# Design review: a minibinder against a fish S100 protein

The target is Protein S100 from the fish group Percomorphaceae, a member of a family of small calcium-binding proteins. Its binding site is mostly helical, with a hydrophobic surface bordered by loops and charged side chains.

Target sequence: MPELFTAVAILSGCFKKYAGTDGDPNTLSKAELKKLLQTEFEGLLSKGNDNKEVDRFFEALDQDKNGKVDFVEFSTLVITLGMALNDCPK

Starting binder, 93 residues: SARAMAILMLKIMAIRLKTLLILIENHPQFLGFAKRQRKIIARQLRDNFGDGDGDDDDNDGGLSEEEQIEKLARKIRRLIRRVERILRRYESQ

Here is the predicted structure of the unmutated complex.
């Protein structure tokens, strides 16, 4: 099938894979976001500071301060990272 | 609603800015990208919410990479504070 549609489906499926571990499949907890970032974005996190960086990303995403990150907030992070990678070709 | 859209726009701006801050402090290769994005977001804030300041010192001549990161981080933190101030006003209505 079309590659772009597949990429969107993978993004949504990836979110749901990690969000579903604690019973609410529509939001990520901090622990779930940590697993997602460590597994899917390992090269992005600094060595030895994973917990501090996860805390900072979670704080950035959890705009409602309710301890949860929804798909819109998560997708904003993903697109921002994609823009950075696209702008820095090597 | 106009209020709900404004809140969403401001939250997205805040996430973008905070992500830029984390990137430059840990991955200096993104310094140029972050400079351009901060300017874009500042312009968007001015155009949509009227809250702009024109204090934009682009002269990085003679600065080390570390000094450029620190200077940009200060600019980004200032812009975050402006975005969050406006967001709190909309949320308190």
């Amino acid at each position: 099938m079309p590659e772009l549609f597949t990429a969107v489906a993978i993004l949504s499926g990836c979110f749901k894979k990690y969000a579903g571990t604690d019973g609410d499949p529509n939001t990520l907890s901090k622990a779930e976001l940590k697993k997602l970032l460590q597994t899917e974005f390992e090269g992005l996190l600094s060595k030895g500071n994973d917990n501090k960086e996860v805390d900072r990303f979670f704080e950035a995403l959890d705009q409602d301060k309710n301890g949860k990150v929804d798909f819109v907030e998560f997708s904003t992070l993903v697109i921002t990272l994609g823009m950075a990678l696209n702008d820095c070709p090597k | 609603s106009a209020r709900a859209m404004a809140i969403l726009m401001l939250k997205i701006m805040a996430i973008r800015l905070k992500t830029l801050l984390i990137l430059i402090e840990n991955h200096p290769q993104f310094l140029g990208f972050a400079k351009r994005q901060r300017k874009i977001i500042a312009r968007q804030l001015r155009d949509n919410f009227g809250d702009g300041d024109g204090d934009d010192d682009d002269n990085d001549g003679g600065l080390s990479e570390e000094e450029q990161i620190e200077k940009l981080a200060r600019k980004i933190r200032r812009l975050i504070r402006r975005v969050e101030r406006i967001l709190r006003r909309y949320e308190s209505q």

The starting binder lays its first helix across the target's Phe57, Leu61, Leu77 and Leu81, with salt bridges to the target's Arg56 and Asp64. The following loop and second helix reach the target's Leu44 and the stretch from Met83 to Cys88.

Every structure and binding change here comes from computation, not experiment. Each design makes one mutation in the working design, the best binder predicted up to that point.

## Threonine 19 to valine

The binder's Thr19, in the first helix, rests against the target's Leu77 and Thr80. It is changed to valine, and what follows is a predicted gain in binding.

Val19 keeps the same neighbors. It has nearly the shape of threonine, with a methyl in place of the hydroxyl, which probably suits the nonpolar surface around Leu77 better. This becomes the working design.

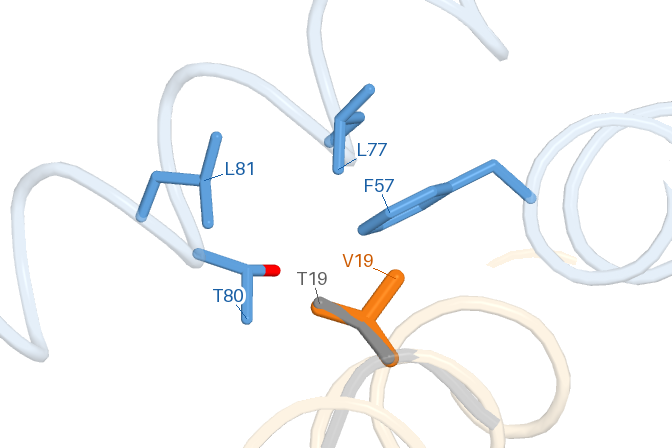
Threonine 19 to valine, with the old side chain in gray, the new one in orange and the target's Phe57, Leu77, Thr80 and Leu81 in blue. The close-ups each come from a single predicted structure, whose polar contacts are dashed; the text counts only contacts that most of the models share.

## Glutamate 70 to lysine

Glu70, in the binder's third helix, has no lasting contact with the target. With lysine here, predicted affinity matches that of the working design.

Lys70 also stays off the interface, which likely explains why the charge reversal matters little. Elsewhere, the binder's Arg77 comes near the target's similarly charged Arg56. Glu70 stays.

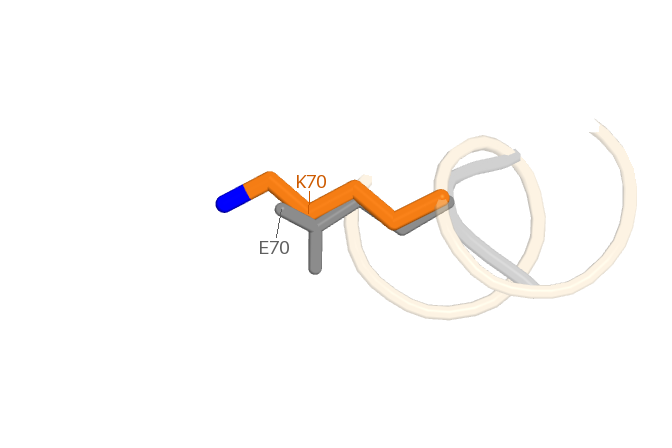
Glutamate 70 to lysine, with no target residue near enough to draw.

## Phenylalanine 33 to valine

The binder's Phe33, in the second helix, lies against the target's Met83, Ala84 and Asp87. In the model, valine appears to leave the binder worse at binding the target.

Val33 still meets Ala84 and Asp87 but loses Met83. The short side chain probably cannot cover the surface that the ring spans, and the mutation is dropped.

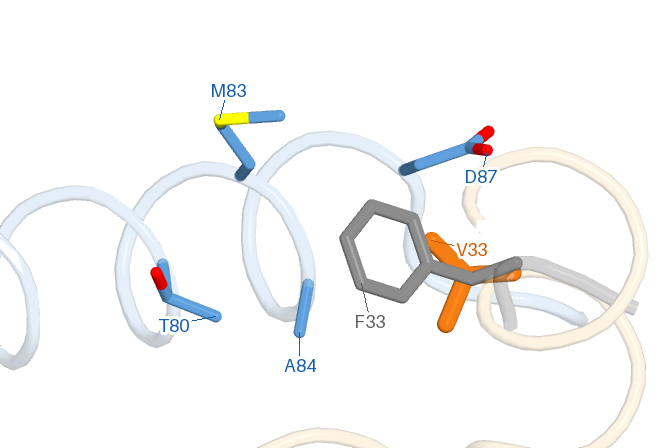
Phenylalanine 33 to valine, beside the target's Thr80, Met83, Ala84 and Asp87.

## Arginine 3 to glutamine

Arg3 sits near the start of the binder's first helix, without a regular partner on the target. The glutamine variant seems, as modelled, to bind about as strongly as the working design.

Gln3 finds no partner either, suggesting that the interface does not need this positive charge. Arg3 is retained.

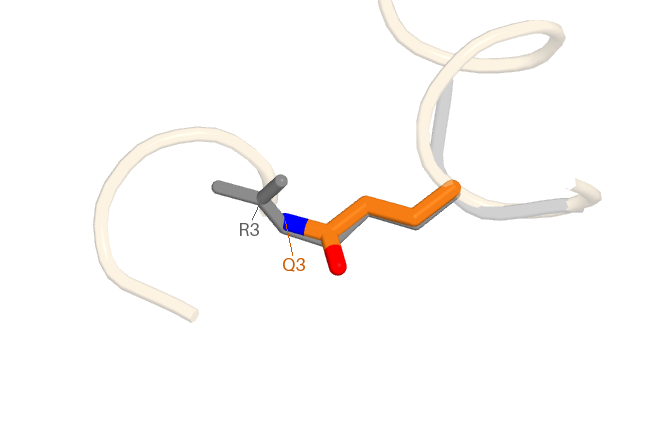
Arginine 3 to glutamine, with no target residue in drawing range.

## Glutamine 37 to asparagine

The binder's Gln37, in the second helix, only grazes the target's Met83. With asparagine in its place, the binder is predicted to bind as before.

The shorter amide brushes Met83 just as lightly, so there seems to be little to gain or lose. The working design is unchanged.

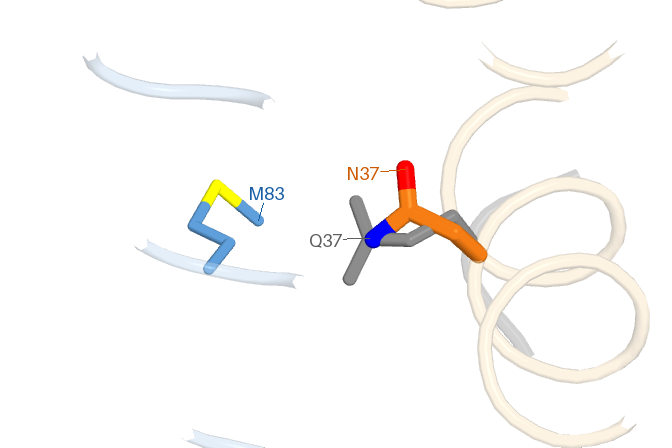
Glutamine 37 to asparagine, near the target's Met83.

## Isoleucine 22 to valine

Ile22, in the binder's first helix, presses against the target's Arg56 and Phe57. By the model's reckoning, the valine variant is as good a binder as the working design.

Val22 keeps both partners, so a smaller branched hydrophobic residue apparently suffices. Among other shifts, the binder's Asn26 and His27 gain contacts with the target's Glu53, while the binder's Lys11 leaves the target's Gln63. Ile22 stays.

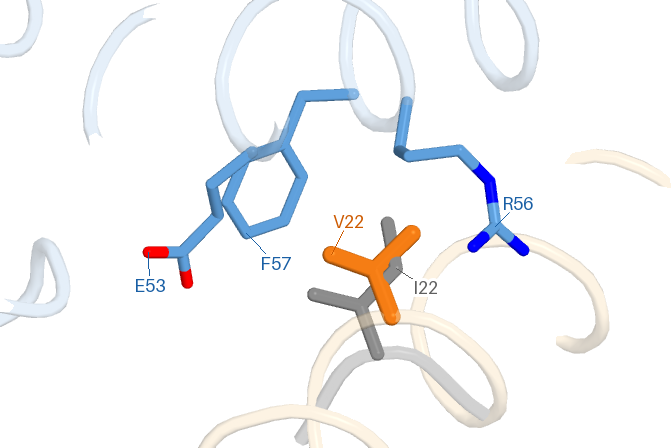
Isoleucine 22 to valine, with the target's Glu53, Arg56 and Phe57.

## Glutamate 65 to leucine

The binder's Glu65, in the third helix, does not consistently engage the target. It is changed to leucine, with no net effect on predicted binding.

Leu65 is equally uninvolved, and its added hydrophobic surface presumably has nothing on the target to be buried against. The mutation is not carried forward.

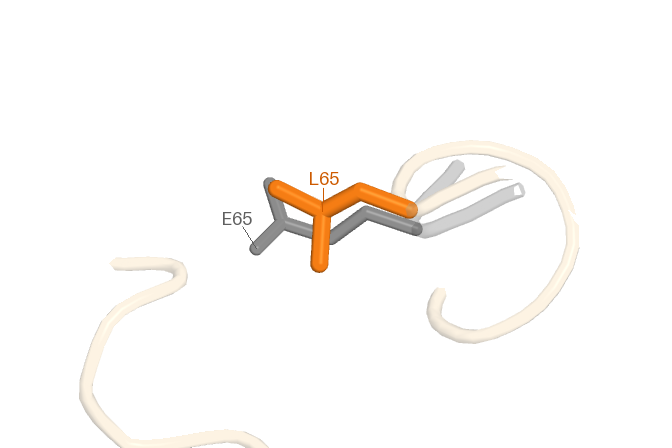
Glutamate 65 to leucine, with no target residue close enough to show.

## Valine 19 to isoleucine

The binder's Val19 sits on the target's Leu77 and Thr80. With isoleucine at this first-helix position, computed affinity is level with the working design.

Ile19 holds those contacts and also reaches the target's Phe57, without a clear benefit. Across threonine, valine and isoleucine, nonpolar character seems to matter more than an extra carbon. Val19 remains.

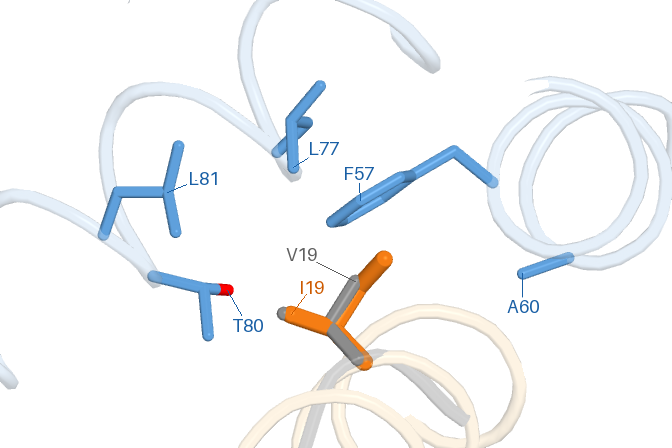
Valine 19 to isoleucine, among the target's Phe57, Ala60, Leu77, Thr80 and Leu81.

## Alanine 14 to leucine

Ala14, in the binder's first helix, makes only glancing contact with the target's Gln63. In the model, leucine appears to leave the binder no better or worse at binding.

Leu14 settles more fully against Gln63, but covering a polar loop residue probably offers little hydrophobic reward. The binder's Glu91 also ceases to lie near the target's Asp64. Ala14 is kept.

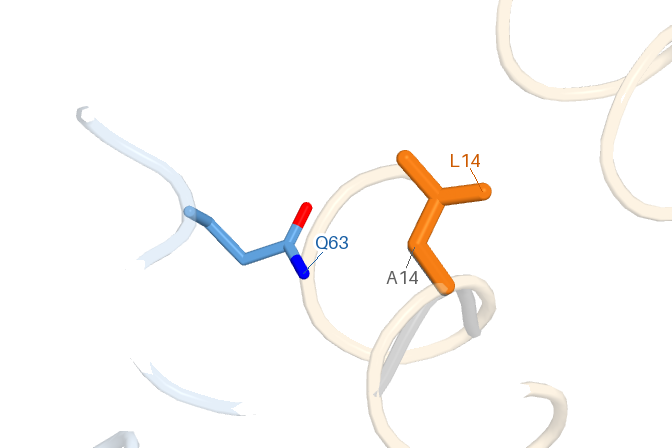
Alanine 14 to leucine, next to the target's Gln63.

## Isoleucine 15 to glutamine

The binder's Ile15, in the first helix, nestles among the target's Leu61, Gln63, Glu73 and Thr76. The glutamine variant seems, in the prediction, to bind far less strongly than the working design.

Gln15 still touches Leu61, Gln63 and Thr76, and it forms hydrogen bonds to Thr76 and the backbone of Leu61 and Glu73. The binder's Lys11 adds a backbone hydrogen bond with the target's Gln63. These bonds probably fail to repay the cost of stripping water from an amide and giving up hydrophobic packing. Ile15 stays.

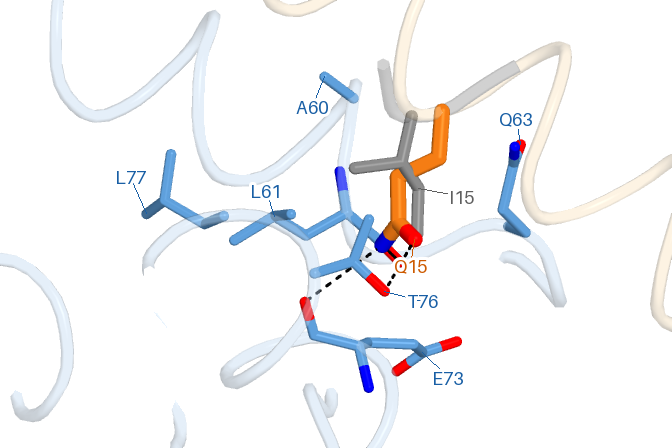
Isoleucine 15 to glutamine, with target residues including Leu61, Gln63, Glu73 and Thr76.

## Phenylalanine 30 to tyrosine

Phe30, in the loop after the binder's first helix, leans on the target's Ala84. Carrying tyrosine instead, the binder is expected to bind as readily as before.

Tyr30 contacts both Ala84 and the target's Cys88. The preserved ring likely does the same job, with room for the hydroxyl. The working design keeps Phe30.

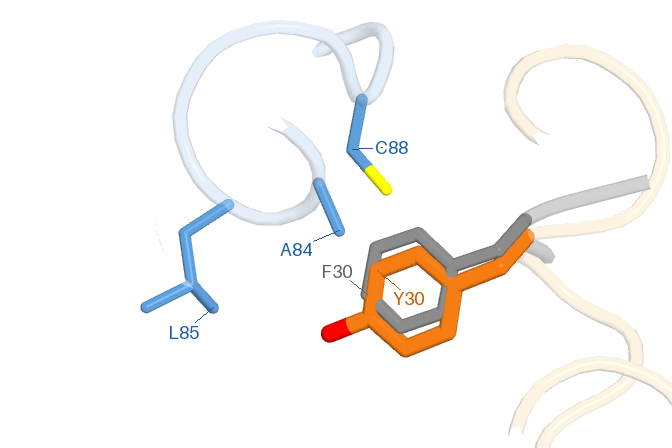
Phenylalanine 30 to tyrosine, beside the target's Ala84, Leu85 and Cys88.

## Phenylalanine 33 to tyrosine

This design adds a hydroxyl to the binder's Phe33, the second-helix ring covering the target's Met83, Ala84 and Asp87. By the model's reckoning, the tyrosine variant is a much weaker binder than the working design.

Tyr33 touches the same residues, so the contacts do not explain the loss. The binder's Arg77 approaches the target's Arg56, but it does so harmlessly in the Lys70 design. One possibility is that the hydroxyl is crowded or lacks a polar partner. Phe33 is retained.

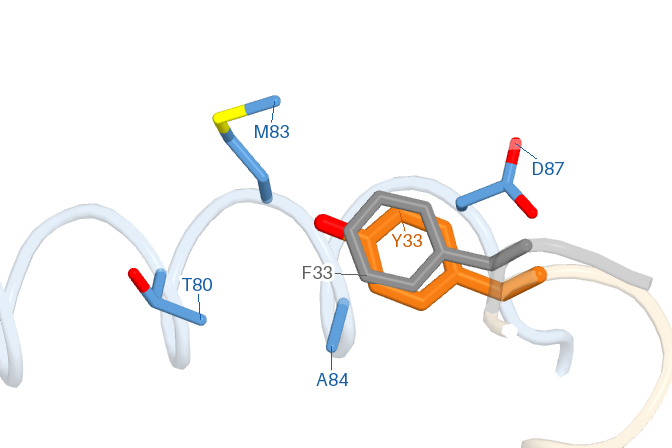
Phenylalanine 33 to tyrosine, with the target's Thr80, Met83, Ala84 and Asp87.

## Glutamate 91 to aspartate

The binder's Glu91, in the third helix, lies near another negative charge, the target's Asp64. It is shortened to aspartate, and the computed result is no net change in binding.

Asp91 no longer stays close to the target, which suggests that any repulsion from Glu91 is minor. The mutation is set aside.

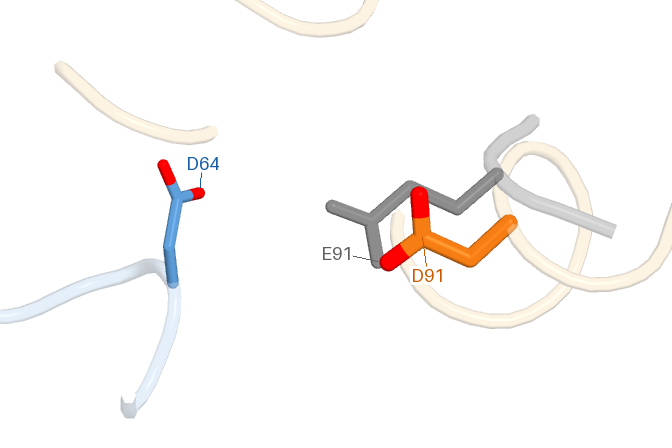
Glutamate 91 to aspartate, with the target's Asp64.

## Arginine 16 to histidine

Arg16, in the binder's first helix, lightly brushes the target's Thr76 and Thr80. With histidine here, predicted affinity falls relative to the working design.

His16 rests on Thr76 and forms a hydrogen bond to Thr80, so the contacts alone do not account for the decline. The rigid ring may fit less comfortably than flexible arginine, or support the helix less well. Arg16 stays.

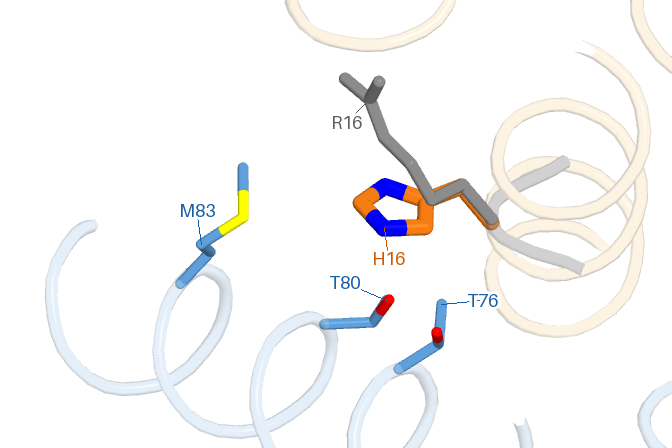
Arginine 16 to histidine, near the target's Thr76, Thr80 and Met83.

## Isoleucine 22 to lysine

Lysine replaces the binder's Ile22, the first-helix residue lying against the target's Arg56 and Phe57. In the model, this appears to leave the binder far worse at binding.

The binder cannot be placed reliably on the target, so the new contacts are unknown. Since valine is tolerated, the likely problem is a long, positively charged side chain beside Arg56 and over hydrophobic Phe57. The mutation is discarded.

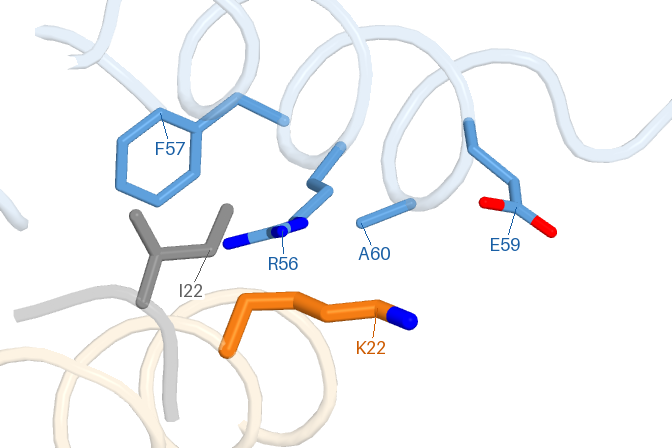
Isoleucine 22 to lysine, with the target's Arg56, Phe57, Glu59 and Ala60.

## Leucine 23 to serine

The binder's Leu23, in the first helix, meets the target's Leu81. The serine variant seems, by computation, to bind less strongly than the working design.

Ser23 scarcely reaches Leu81. The binder's Val19 picks up the target's Phe57 and Leu81, and its Asn26 settles against the target's Glu53, but these shifts apparently cannot replace the hydrophobic bulk of leucine. Leu23 remains.

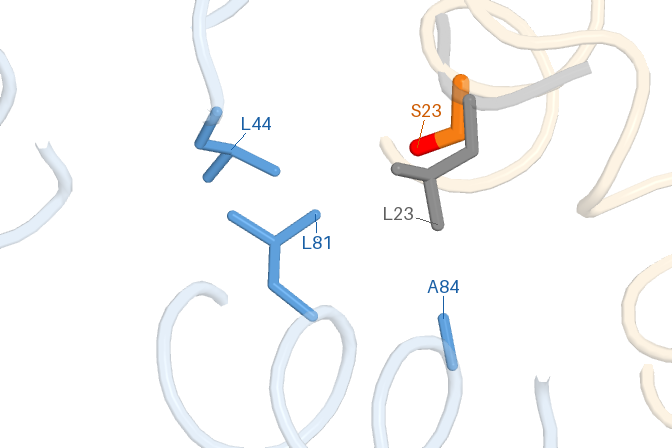
Leucine 23 to serine, beside the target's Leu44, Leu81 and Ala84.

## Isoleucine 24 to alanine

Ile24, late in the binder's first helix, has no persistent contact with the target. With alanine there, the binder is predicted to bind more readily.

Ala24 does not engage the target either, but its neighbors gain contacts. The binder's Val19 reaches the target's Phe57, while the target's Glu53 gains packing from the binder's Ile22 and a hydrogen bond from its His27. The effect is probably indirect: small, helix-favoring alanine may let this segment seat better. Some of these contacts also appear in designs that do not improve, so the explanation is tentative. This becomes the working design.

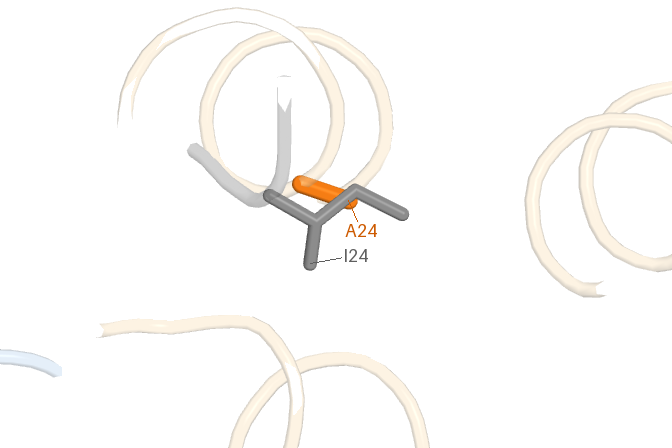
Isoleucine 24 to alanine, with no target residue near enough to appear.

## Histidine 27 to serine

His27, in the loop after the binder's first helix, lies against the target's Leu44, Leu45 and Glu53, with hydrogen bonds to Glu53 and the Leu44 backbone. By the model's reckoning, the serine variant is a weaker binder than the working design.

Ser27 keeps no stable hold on the target. The binder's Val19 also loses the target's Phe57, and its Phe30 loses the target's Leu85. Serine is probably too short to anchor the loop, loosening the packing on either side. His27 is kept.

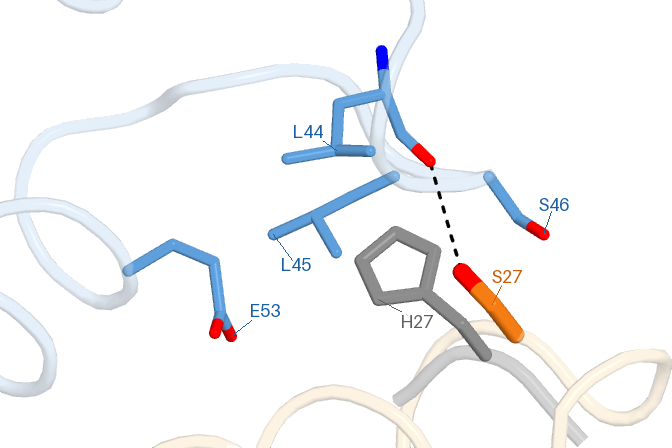
Histidine 27 to serine, with the target's Leu44, Leu45, Ser46 and Glu53.

## Alanine 4 to glutamate

The binder's Ala4, early in the first helix, makes no sustained contact with the target. It is changed to glutamate, and no net effect on binding is predicted.

Glu4 likewise has no target partner, so its charge is presumably too remote to matter. Ala4 stays.

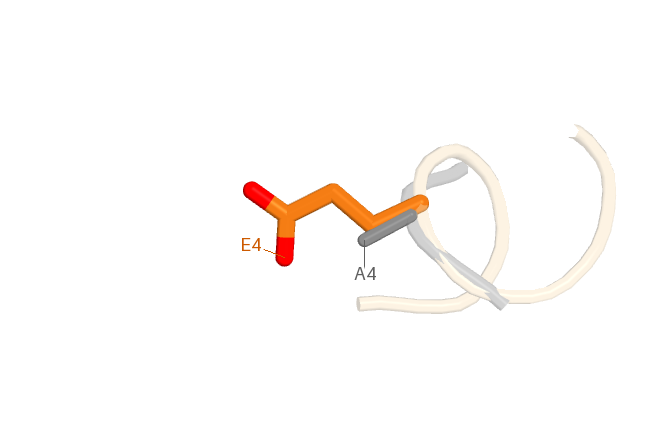
Alanine 4 to glutamate, with no target residue close enough to draw.

## The final design

The best design overall carries threonine 19 to valine and isoleucine 24 to alanine. It is predicted to bind far better than the starting binder, and its interface is modelled with confidence.

Final sequence: SARAMAILMLKIMAIRLKVLLILAENHPQFLGFAKRQRKIIARQLRDNFGDGDGDDDDNDGGLSEEEQIEKLARKIRRLIRRVERILRRYESQ

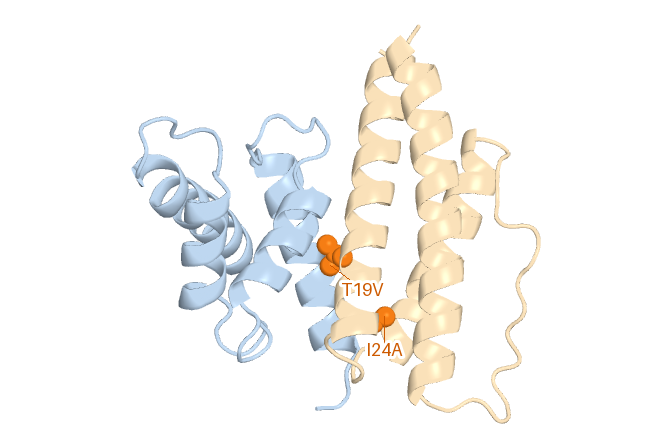
The whole final complex, with the target in pale blue, the binder in pale orange and the binder's Val19 and Ala24 side chains as orange spheres.

## What this target wants from a binder

The predictions favor a hydrophobic face on the binder's first helix: isoleucine at 15 against the target's Leu61 and Thr76, valine or isoleucine at 19 over the target's Leu77 and Thr80, and either of those at 22 against the target's Arg56 and Phe57. Leucine is preferred to serine at binder position 23, although it is not among the steady contacts of the final complex. Off the interface, alanine is preferred to isoleucine at 24.

Beyond that helix, the model favors the binder's His27, which combines packing and hydrogen bonds at the target's Leu44 and Glu53, and its Phe33, which covers the target's Met83, Ala84 and Asp87. Binder position 30 accepts phenylalanine or tyrosine. Salt bridges join the binder's Lys11, Glu25 and Arg36 to the target's Asp64, Arg56 and Asp87, respectively, though no mutation tests their value.

The predictions argue against glutamine at binder position 15, lysine at 22 and tyrosine at 33 most strongly, and also against histidine at 16 and the smaller side chains tried at 23, 27 and 33. Charge changes away from the interface make little computed difference, and extra hydrogen bonds do not reliably help. What the predictions favor most is well-fitted nonpolar side chains over the hydrophobic center of the site, with polar groups kept to its rim.